Mutating a nanobody against TusB

The target was the sulfurtransferase complex subunit TusB from Alteromonadaceae: MIIFITTSKSNDVQQRYLRNAETLNIPVILRGNGVYQYSELQNGDFPLYVLADDAVCRGVNCDESDLISHIDVIRFTQQYGKWIVL

The binder began as this nanobody: EVQLVESGGGLVQPGGSLRLSCAASDYIENIIFAGWYRQAPGKGREFVAAIYMAGDTEYADSVKGRFTISRDNSKNTVYLQMNSLRAEDTAVYYCAARDFDGGPRLYWGQGTQVTVSS

Co-folded model of the target and the binder:
Amino acid sequence: MIIFITTSKSNDVQQRYLRNAETLNIPVILRGNGVYQYSELQNGDFPLYVLADDAVCRGVNCDESDLISHIDVIRFTQQYGKWIVL
Amino acid sequence: EVQLVESGGGLVQPGGSLRLSCAASDYIENIIFAGWYRQAPGKGREFVAAIYMAGDTEYADSVKGRFTISRDNSKNTVYLQMNSLRAEDTAVYYCAARDFDGGPRLYWGQGTQVTVSS
């Protein structure tokens, strides 16, 4: 399972899914306006990735090791088979 | 778990060249990020260069034009070609990688010493 975060502000539903991601090692991918949450989420205990084009477009600076491409997103969806968009 | 082993460090004169190698224990195709970091004595670890799965590269401004990162998937190895070396390039150089399968954020090698001195 993959968690996509697409909104600039966190909410209770996202927080519940992120607690589960910590426990179950579920990949969390920031895309769209979700990239604005990077500074708050970068220290979380779950695997975190940021779609590079969306971060660059919005002027959000991310650690180079957290950046992924659209090709990587496709490979994540093929490997995990399920995702939720929040 | 990915294990990374660096090699190719040593002593070199200013203006000289070195090629660092980072051998991966897993298929390099499963590596979404591979990079080089360095740490000079008394300083924090700093980013040097990265190569991504799609082949895109990034460099720190201090090394751009002098250093080149590359990879050879048939050898499961990432390289850092360092040219026009300066005294300020003296550091322990670390290979780092993220795998696709959701391990820890970065796997690290043990490091290789590069010393630029006359």

The site on TusB took in strand residues L48 and Y49, the helical E64, S65 and D66, and another helix bearing R75 and F76. The nanobody met it with all three CDRs and part of its framework. Numbering is sequential along each chain, not by an antibody scheme. All structures and effects on binding were computed, and none was measured. Each mutant was built on the baseline, the best design up to that point.

1. We began with R98S in CDR3. The arginine formed a salt bridge with the target's D66, hydrogen-bonded to the backbone of L48 and S65, and lay against Y49. Predicted affinity was far lower. No reliable complex emerged, probably because serine has neither the reach nor the charge for those interactions.

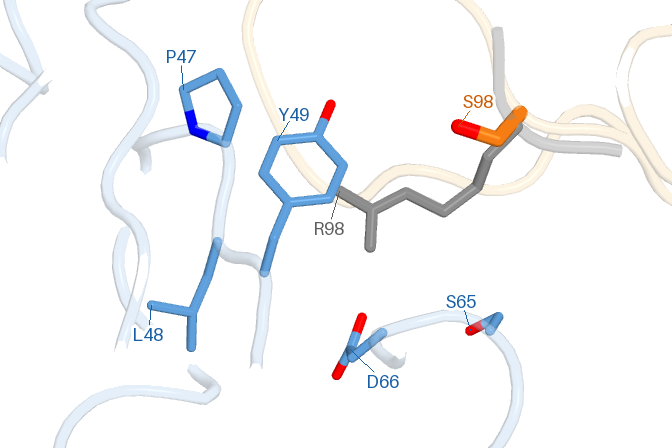
R98S overlaid on the baseline pose near target L48, Y49, S65 and D66, with the old side chain gray, the new one orange and target residues blue. Here and below, any dashes link polar atoms that lie close in one sampled model; the discussion ignores those that don't recur across predictions.

2. This mutant combined I32R in CDR1, where isoleucine rested on the target's Y49, with R98M at the arginine that paired with target D66. The pair was predicted to impair binding severely. The pose became uncertain. Adding charge at a hydrophobic contact and removing it from a salt bridge could each have been responsible.

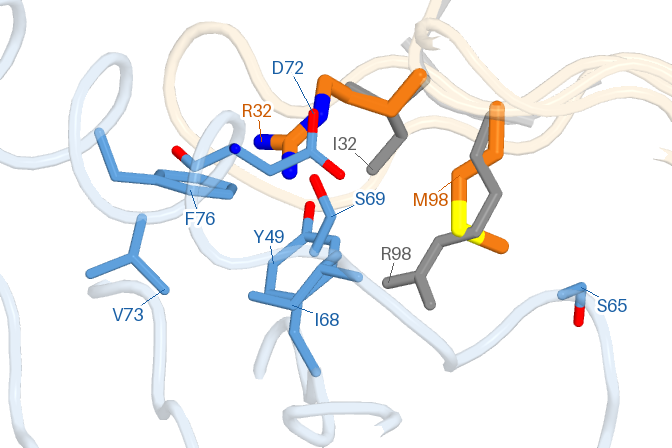
I32R and R98M overlaid on the baseline pose near target Y49, S65, I68 and F76.

3. M53R changed a CDR2 methionine that leaned on the target's R75. Predicted affinity fell steeply. The model could not place the nanobody with confidence, perhaps because the new positive charge was repelled by that target arginine.

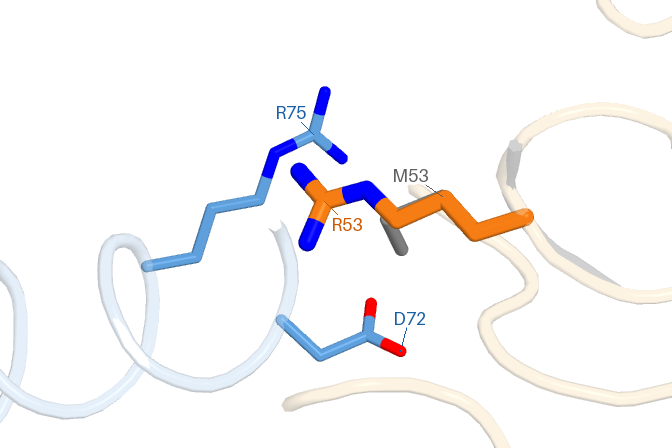
M53R overlaid on the baseline pose beside target D72 and R75.

4. Next came A54S in CDR2 and L106P in CDR3. The alanine grazed the target's I71, and the leucine packed against S65. Together they were predicted to improve binding greatly, and this mutant became the baseline. S54 only brushed target D72, and P106 target S65, but the pose moved. The nanobody's N30 and I32 reached target F76, and its framework Y37 hydrogen-bonded to target D63, while CDR3 gave up contacts with target N25, Q42 and R75. The gain may have come from this repositioning, though neither mutation was isolated.

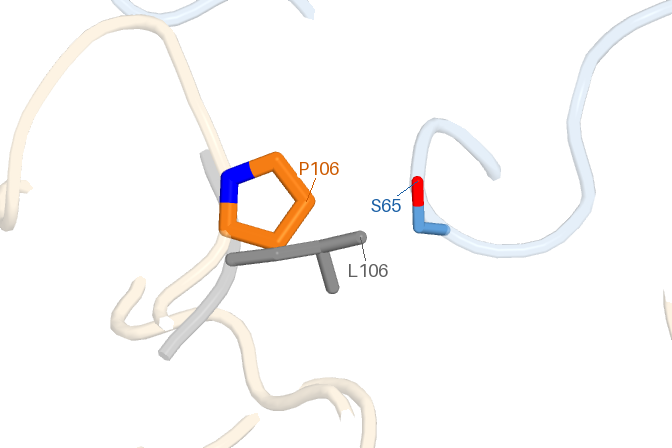
L106P beside target S65.

5. G103A added a methyl group to a CDR3 glycine that skimmed the target's N25 and P47. Predicted affinity was essentially unchanged, and the baseline stayed. Alanine just touched target P47, suggesting room for a methyl but little to gain from it.

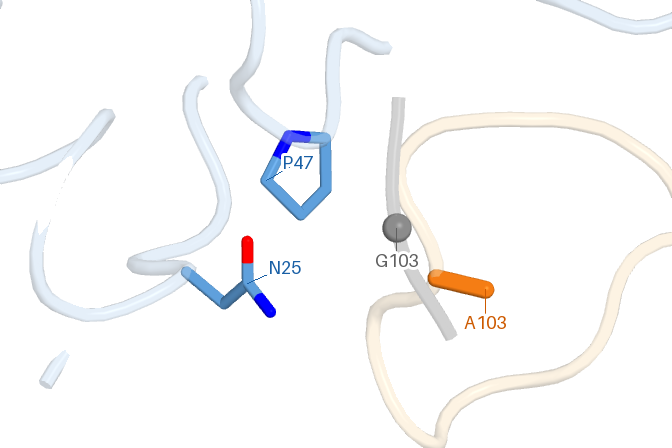
G103A near target N25 and P47.

6. With R98N we returned to the arginine, which still engaged the target's L48, Y49, S65 and D66. The mutation was predicted to impair binding badly. It yielded no dependable pose. Asparagine can donate hydrogen bonds, but it is neutral and was presumably too short to stand in.

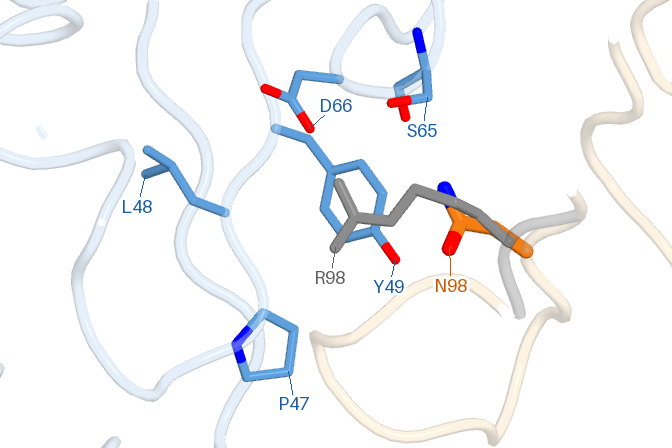
R98N overlaid on the baseline pose near target L48, Y49, S65 and D66.

7. N30Q lengthened a CDR1 side chain that lay on the target's F76. Predicted affinity was lower. Glutamine found no stable partner. The nanobody's F100 regained target R75, but its M53 left target D72 and F76, and its D99 lost a backbone hydrogen bond to target Y49. The longer amide apparently unsettled the surrounding fit.

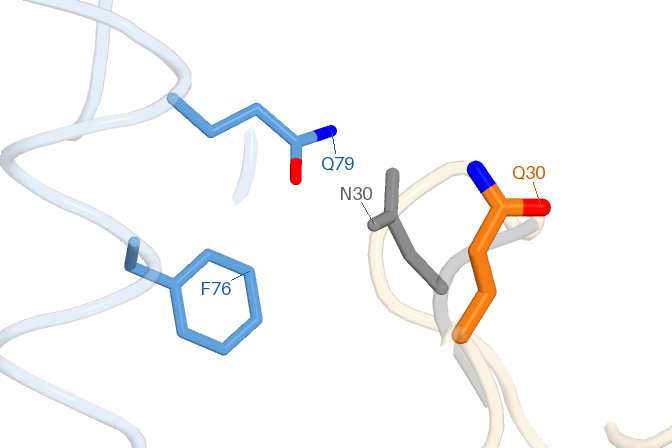
N30Q near target F76 and Q79.

8. G103S and R105H both lay in CDR3. The glycine lightly touched the target's N25 and P47, and the arginine now formed a salt bridge with D45. This combination was predicted to impair binding. Serine kept the glycine's light contacts, while histidine merely grazed target D45. The lost salt bridge was a plausible cause, although the serine could have contributed.

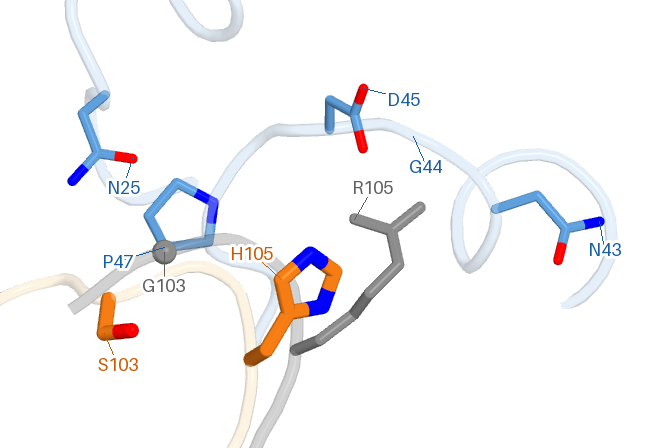
G103S and R105H near target N25, D45 and P47.

9. I31L altered a CDR1 residue with no persistent contact with TusB. Predicted affinity rose, and the mutation joined the baseline. Leucine made no lasting contact either, so its effect was probably indirect, through the shape of the loop. The nanobody's F100 gained packing on target D72 and R75 and a backbone hydrogen bond to Y80. Meanwhile, its M53 released target D72 and R75, and its N30 released target F76.

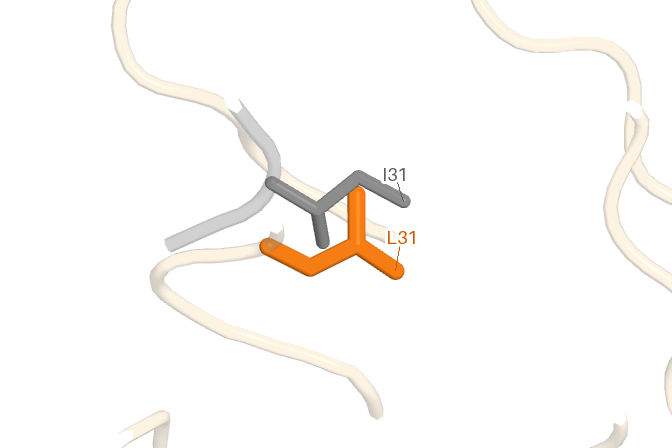
I31L, with no target residue near enough to be drawn.

10. P104V and P106L replaced both CDR3 prolines. The first sat against the target's D45 and F46, and the second brushed S65. A large loss of affinity was predicted. No convincing complex formed. Proline restricts the backbone, so the loop may have lost a useful shape, but the separate effects were unknown.

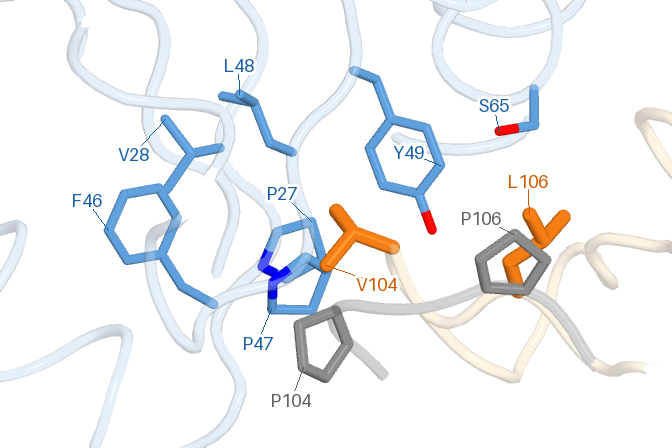
P104V and P106L overlaid on the baseline pose near target F46, P47 and S65.

11. G103A came up again, now alongside L31, with the glycine still skimming the target's N25 and P47. Predicted binding held level, and the baseline was kept. Alanine grazed target P47 and Y49. The nanobody's F100 and G102 gained backbone hydrogen bonds to target Q79 and Y80, respectively, while its D101 lost target Q79 and its P104 lost target D45. These exchanges seemed to cancel.

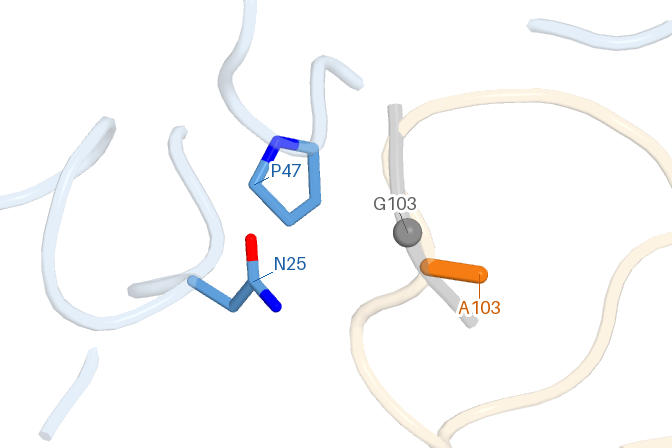
G103A beside target N25 and P47.

12. G102S changed the neighboring glycine, which was in slight contact with the target's N25, P47 and Y49. Predicted affinity hardly moved, so the mutation was not kept. Serine had the same faint contacts, as might be expected at a tolerant edge. The nanobody's R98 traded its hydrogen bond to the target's S65 backbone for one to Y49, and its I32 slipped off target Y49.

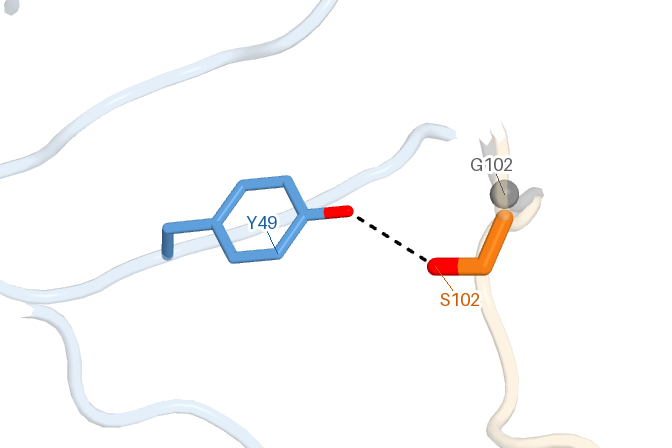
G102S beside target Y49.

13. D101E extended a CDR3 aspartate that hydrogen-bonded to the target's Q79. It was predicted neither to improve nor to impair binding, and the baseline stood. Glutamate only brushed target N25, Q79 and Y80, which suggested that the original hydrogen bond contributed little.

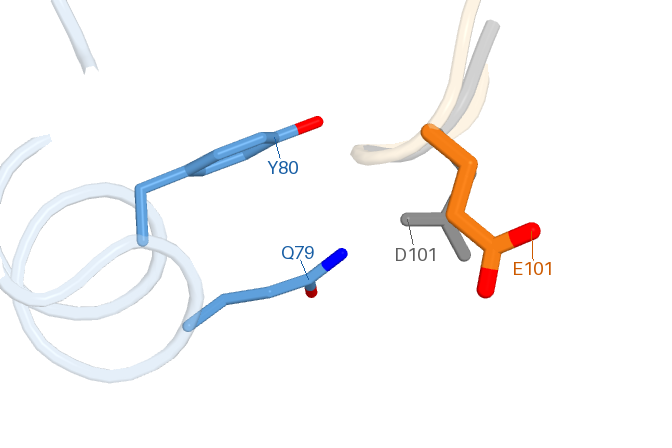
D101E near target Q79 and Y80.

14. F33Y added a hydroxyl to the CDR1 ring that packed against the target's E64 and S65. Predicted affinity dropped sharply. Tyrosine kept the same partners, and the nanobody's G102 even gained a backbone hydrogen bond to target N25, so the contacts did not explain the result. The hydroxyl may have been costly to bury.

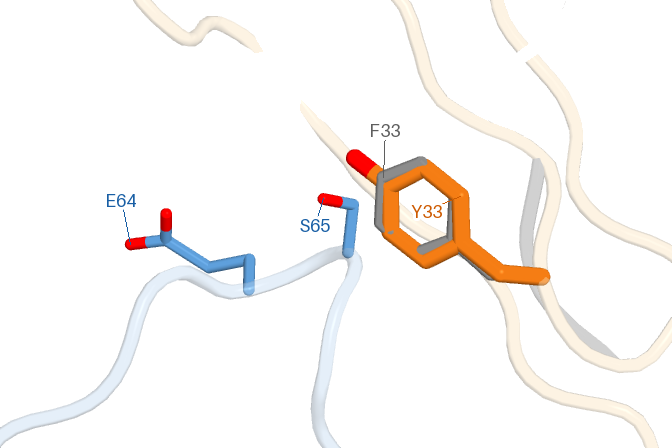
F33Y beside target E64 and S65.

15. F100R replaced a CDR3 phenylalanine that lay against the target's D72, R75 and F76 and made a backbone hydrogen bond to Y80. It was predicted to impair binding heavily. The nanobody had no well-defined pose. Although target D72 offered an opposite charge, losing the ring and approaching target R75 probably cost more.

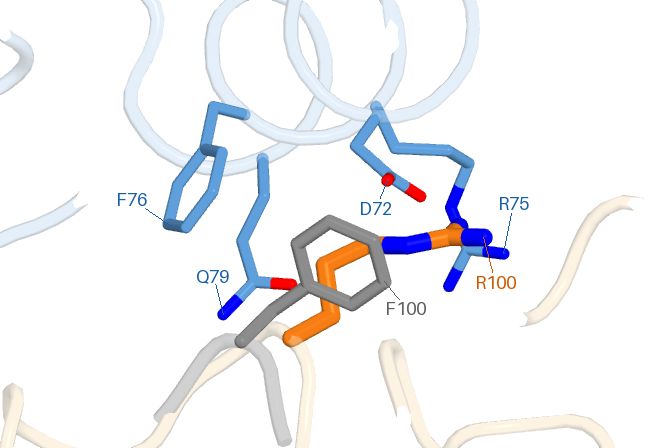
F100R overlaid on the baseline pose near target D72, R75, F76 and Q79.

16. R98A cut back to a methyl the arginine that linked the target's L48, Y49, S65 and D66. Predicted affinity was much lower. As with every other replacement here, no trustworthy pose remained, pointing to a need for arginine's combination of length, charge and hydrogen-bond donors.

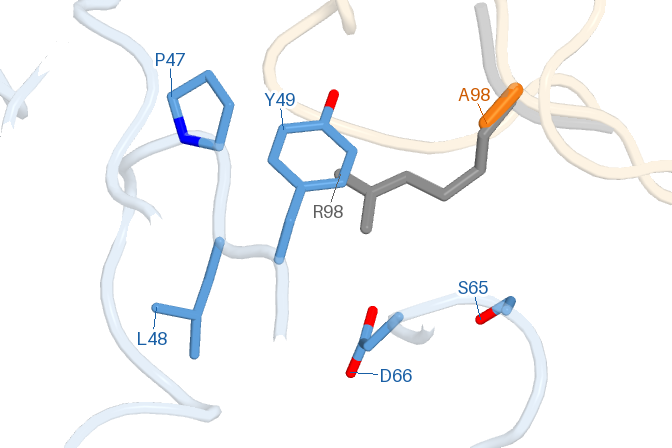
R98A overlaid on the baseline pose near target L48, Y49, S65 and D66.

17. I32Q put an amide where the CDR1 isoleucine touched the target's Y49 and F76. This was predicted to impair binding greatly. The complex could not be modelled reliably, likely because a polar group was a poor match for those aromatic rings.

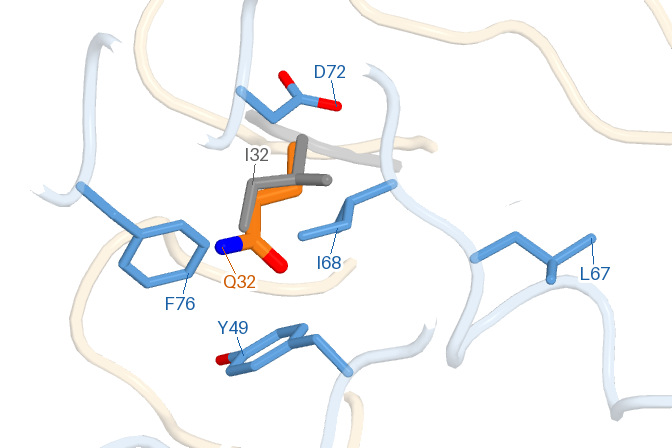
I32Q overlaid on the baseline pose near target Y49, I68 and F76.

18. I32V shortened the same isoleucine, again starting from its contacts with the target's Y49 and F76. Predicted affinity was higher, and valine entered the baseline. It kept both rings as partners and added target I68. The nanobody's M53 settled onto target D72, R75 and F76, while its F100 lost packing on target D72 and R75 and its backbone bond to Y80. A smaller hydrophobic group seemingly allowed a closer fit.

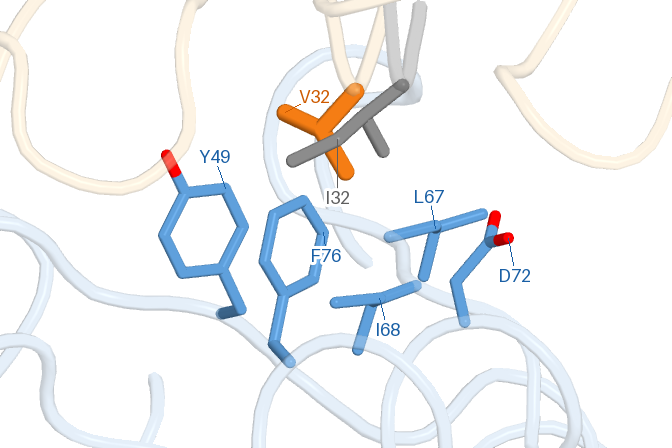
I32V among target Y49, I68 and F76.

19. G103A was paired with P106A. The glycine skimmed the target's N25 and P47, and the proline lightly touched S65. Predicted affinity was far lower. A103 kept the faint contacts, A106 had no lasting ones, and the nanobody's V32 came away from target Y49, I68 and F76. Its F100 regained target R75 and Y80, and its R105 formed a salt bridge with target D45, evidently without compensating. Since G103A alone had been neutral on earlier baselines, losing the proline was the likelier cause.

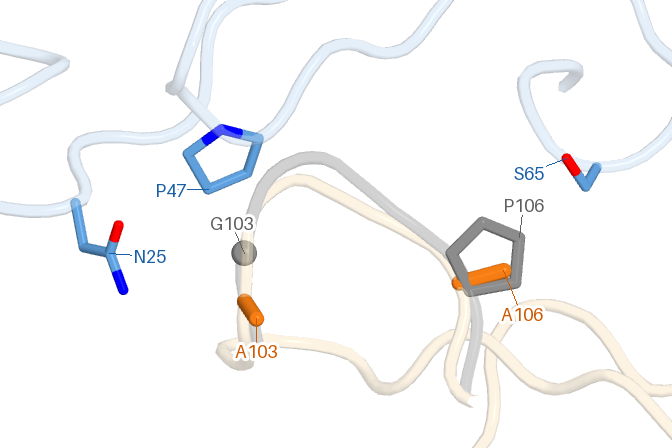
G103A and P106A near target N25, P47 and S65.

The best design was mutant 18, carrying I31L, I32V, A54S and L106P, with a confidently modelled interface and far higher predicted affinity than the start: EVQLVESGGGLVQPGGSLRLSCAASDYIENLVFAGWYRQAPGKGREFVAAIYMSGDTEYADSVKGRFTISRDNSKNTVYLQMNSLRAEDTAVYYCAARDFDGGPRPYWGQGTQVTVSS

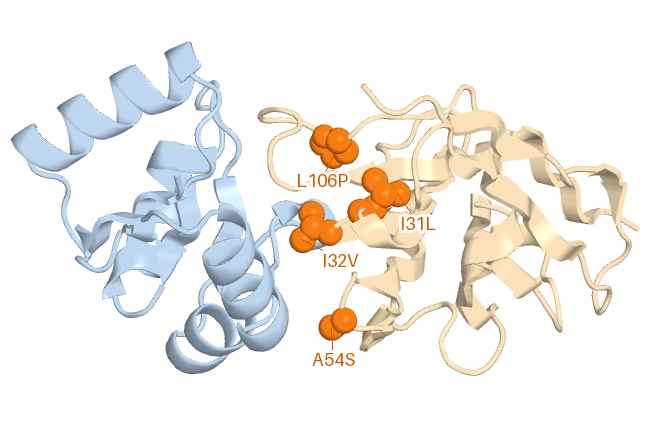
The final complex, with TusB pale blue, the nanobody pale orange and the side chains that differ from the start shown as orange spheres.

So what did TusB want from a binder? The predictions favored arginine at nanobody position 98, pairing with target D66 and bonding to the backbone of L48 and S65. They also favored hydrophobic cover for the target's Y49, I68 and F76, supplied by a compact valine at 32 and a phenylalanine at 100, whose contacts in the final model extended to target I2, P27, I29 and Y80. Methionine suited position 53, against target D72, R75 and F76, and phenylalanine suited position 33, against target E64 and S65. The nanobody's Y37, F47 and Y52 also engaged the target's D63 and E64 region but were never varied.

Around this core, the predictions preferred leucine at 31 and asparagine at 30. On less direct evidence, they supported keeping the CDR3 prolines and R105, while S54 was never assessed alone. Positions 101 to 103 tolerated conservative single mutations without benefit. The changes they disfavored most clearly were replacing R98, putting a polar side chain at 32, placing arginine at 53 or 100 near the target's R75, and adding a hydroxyl at 33.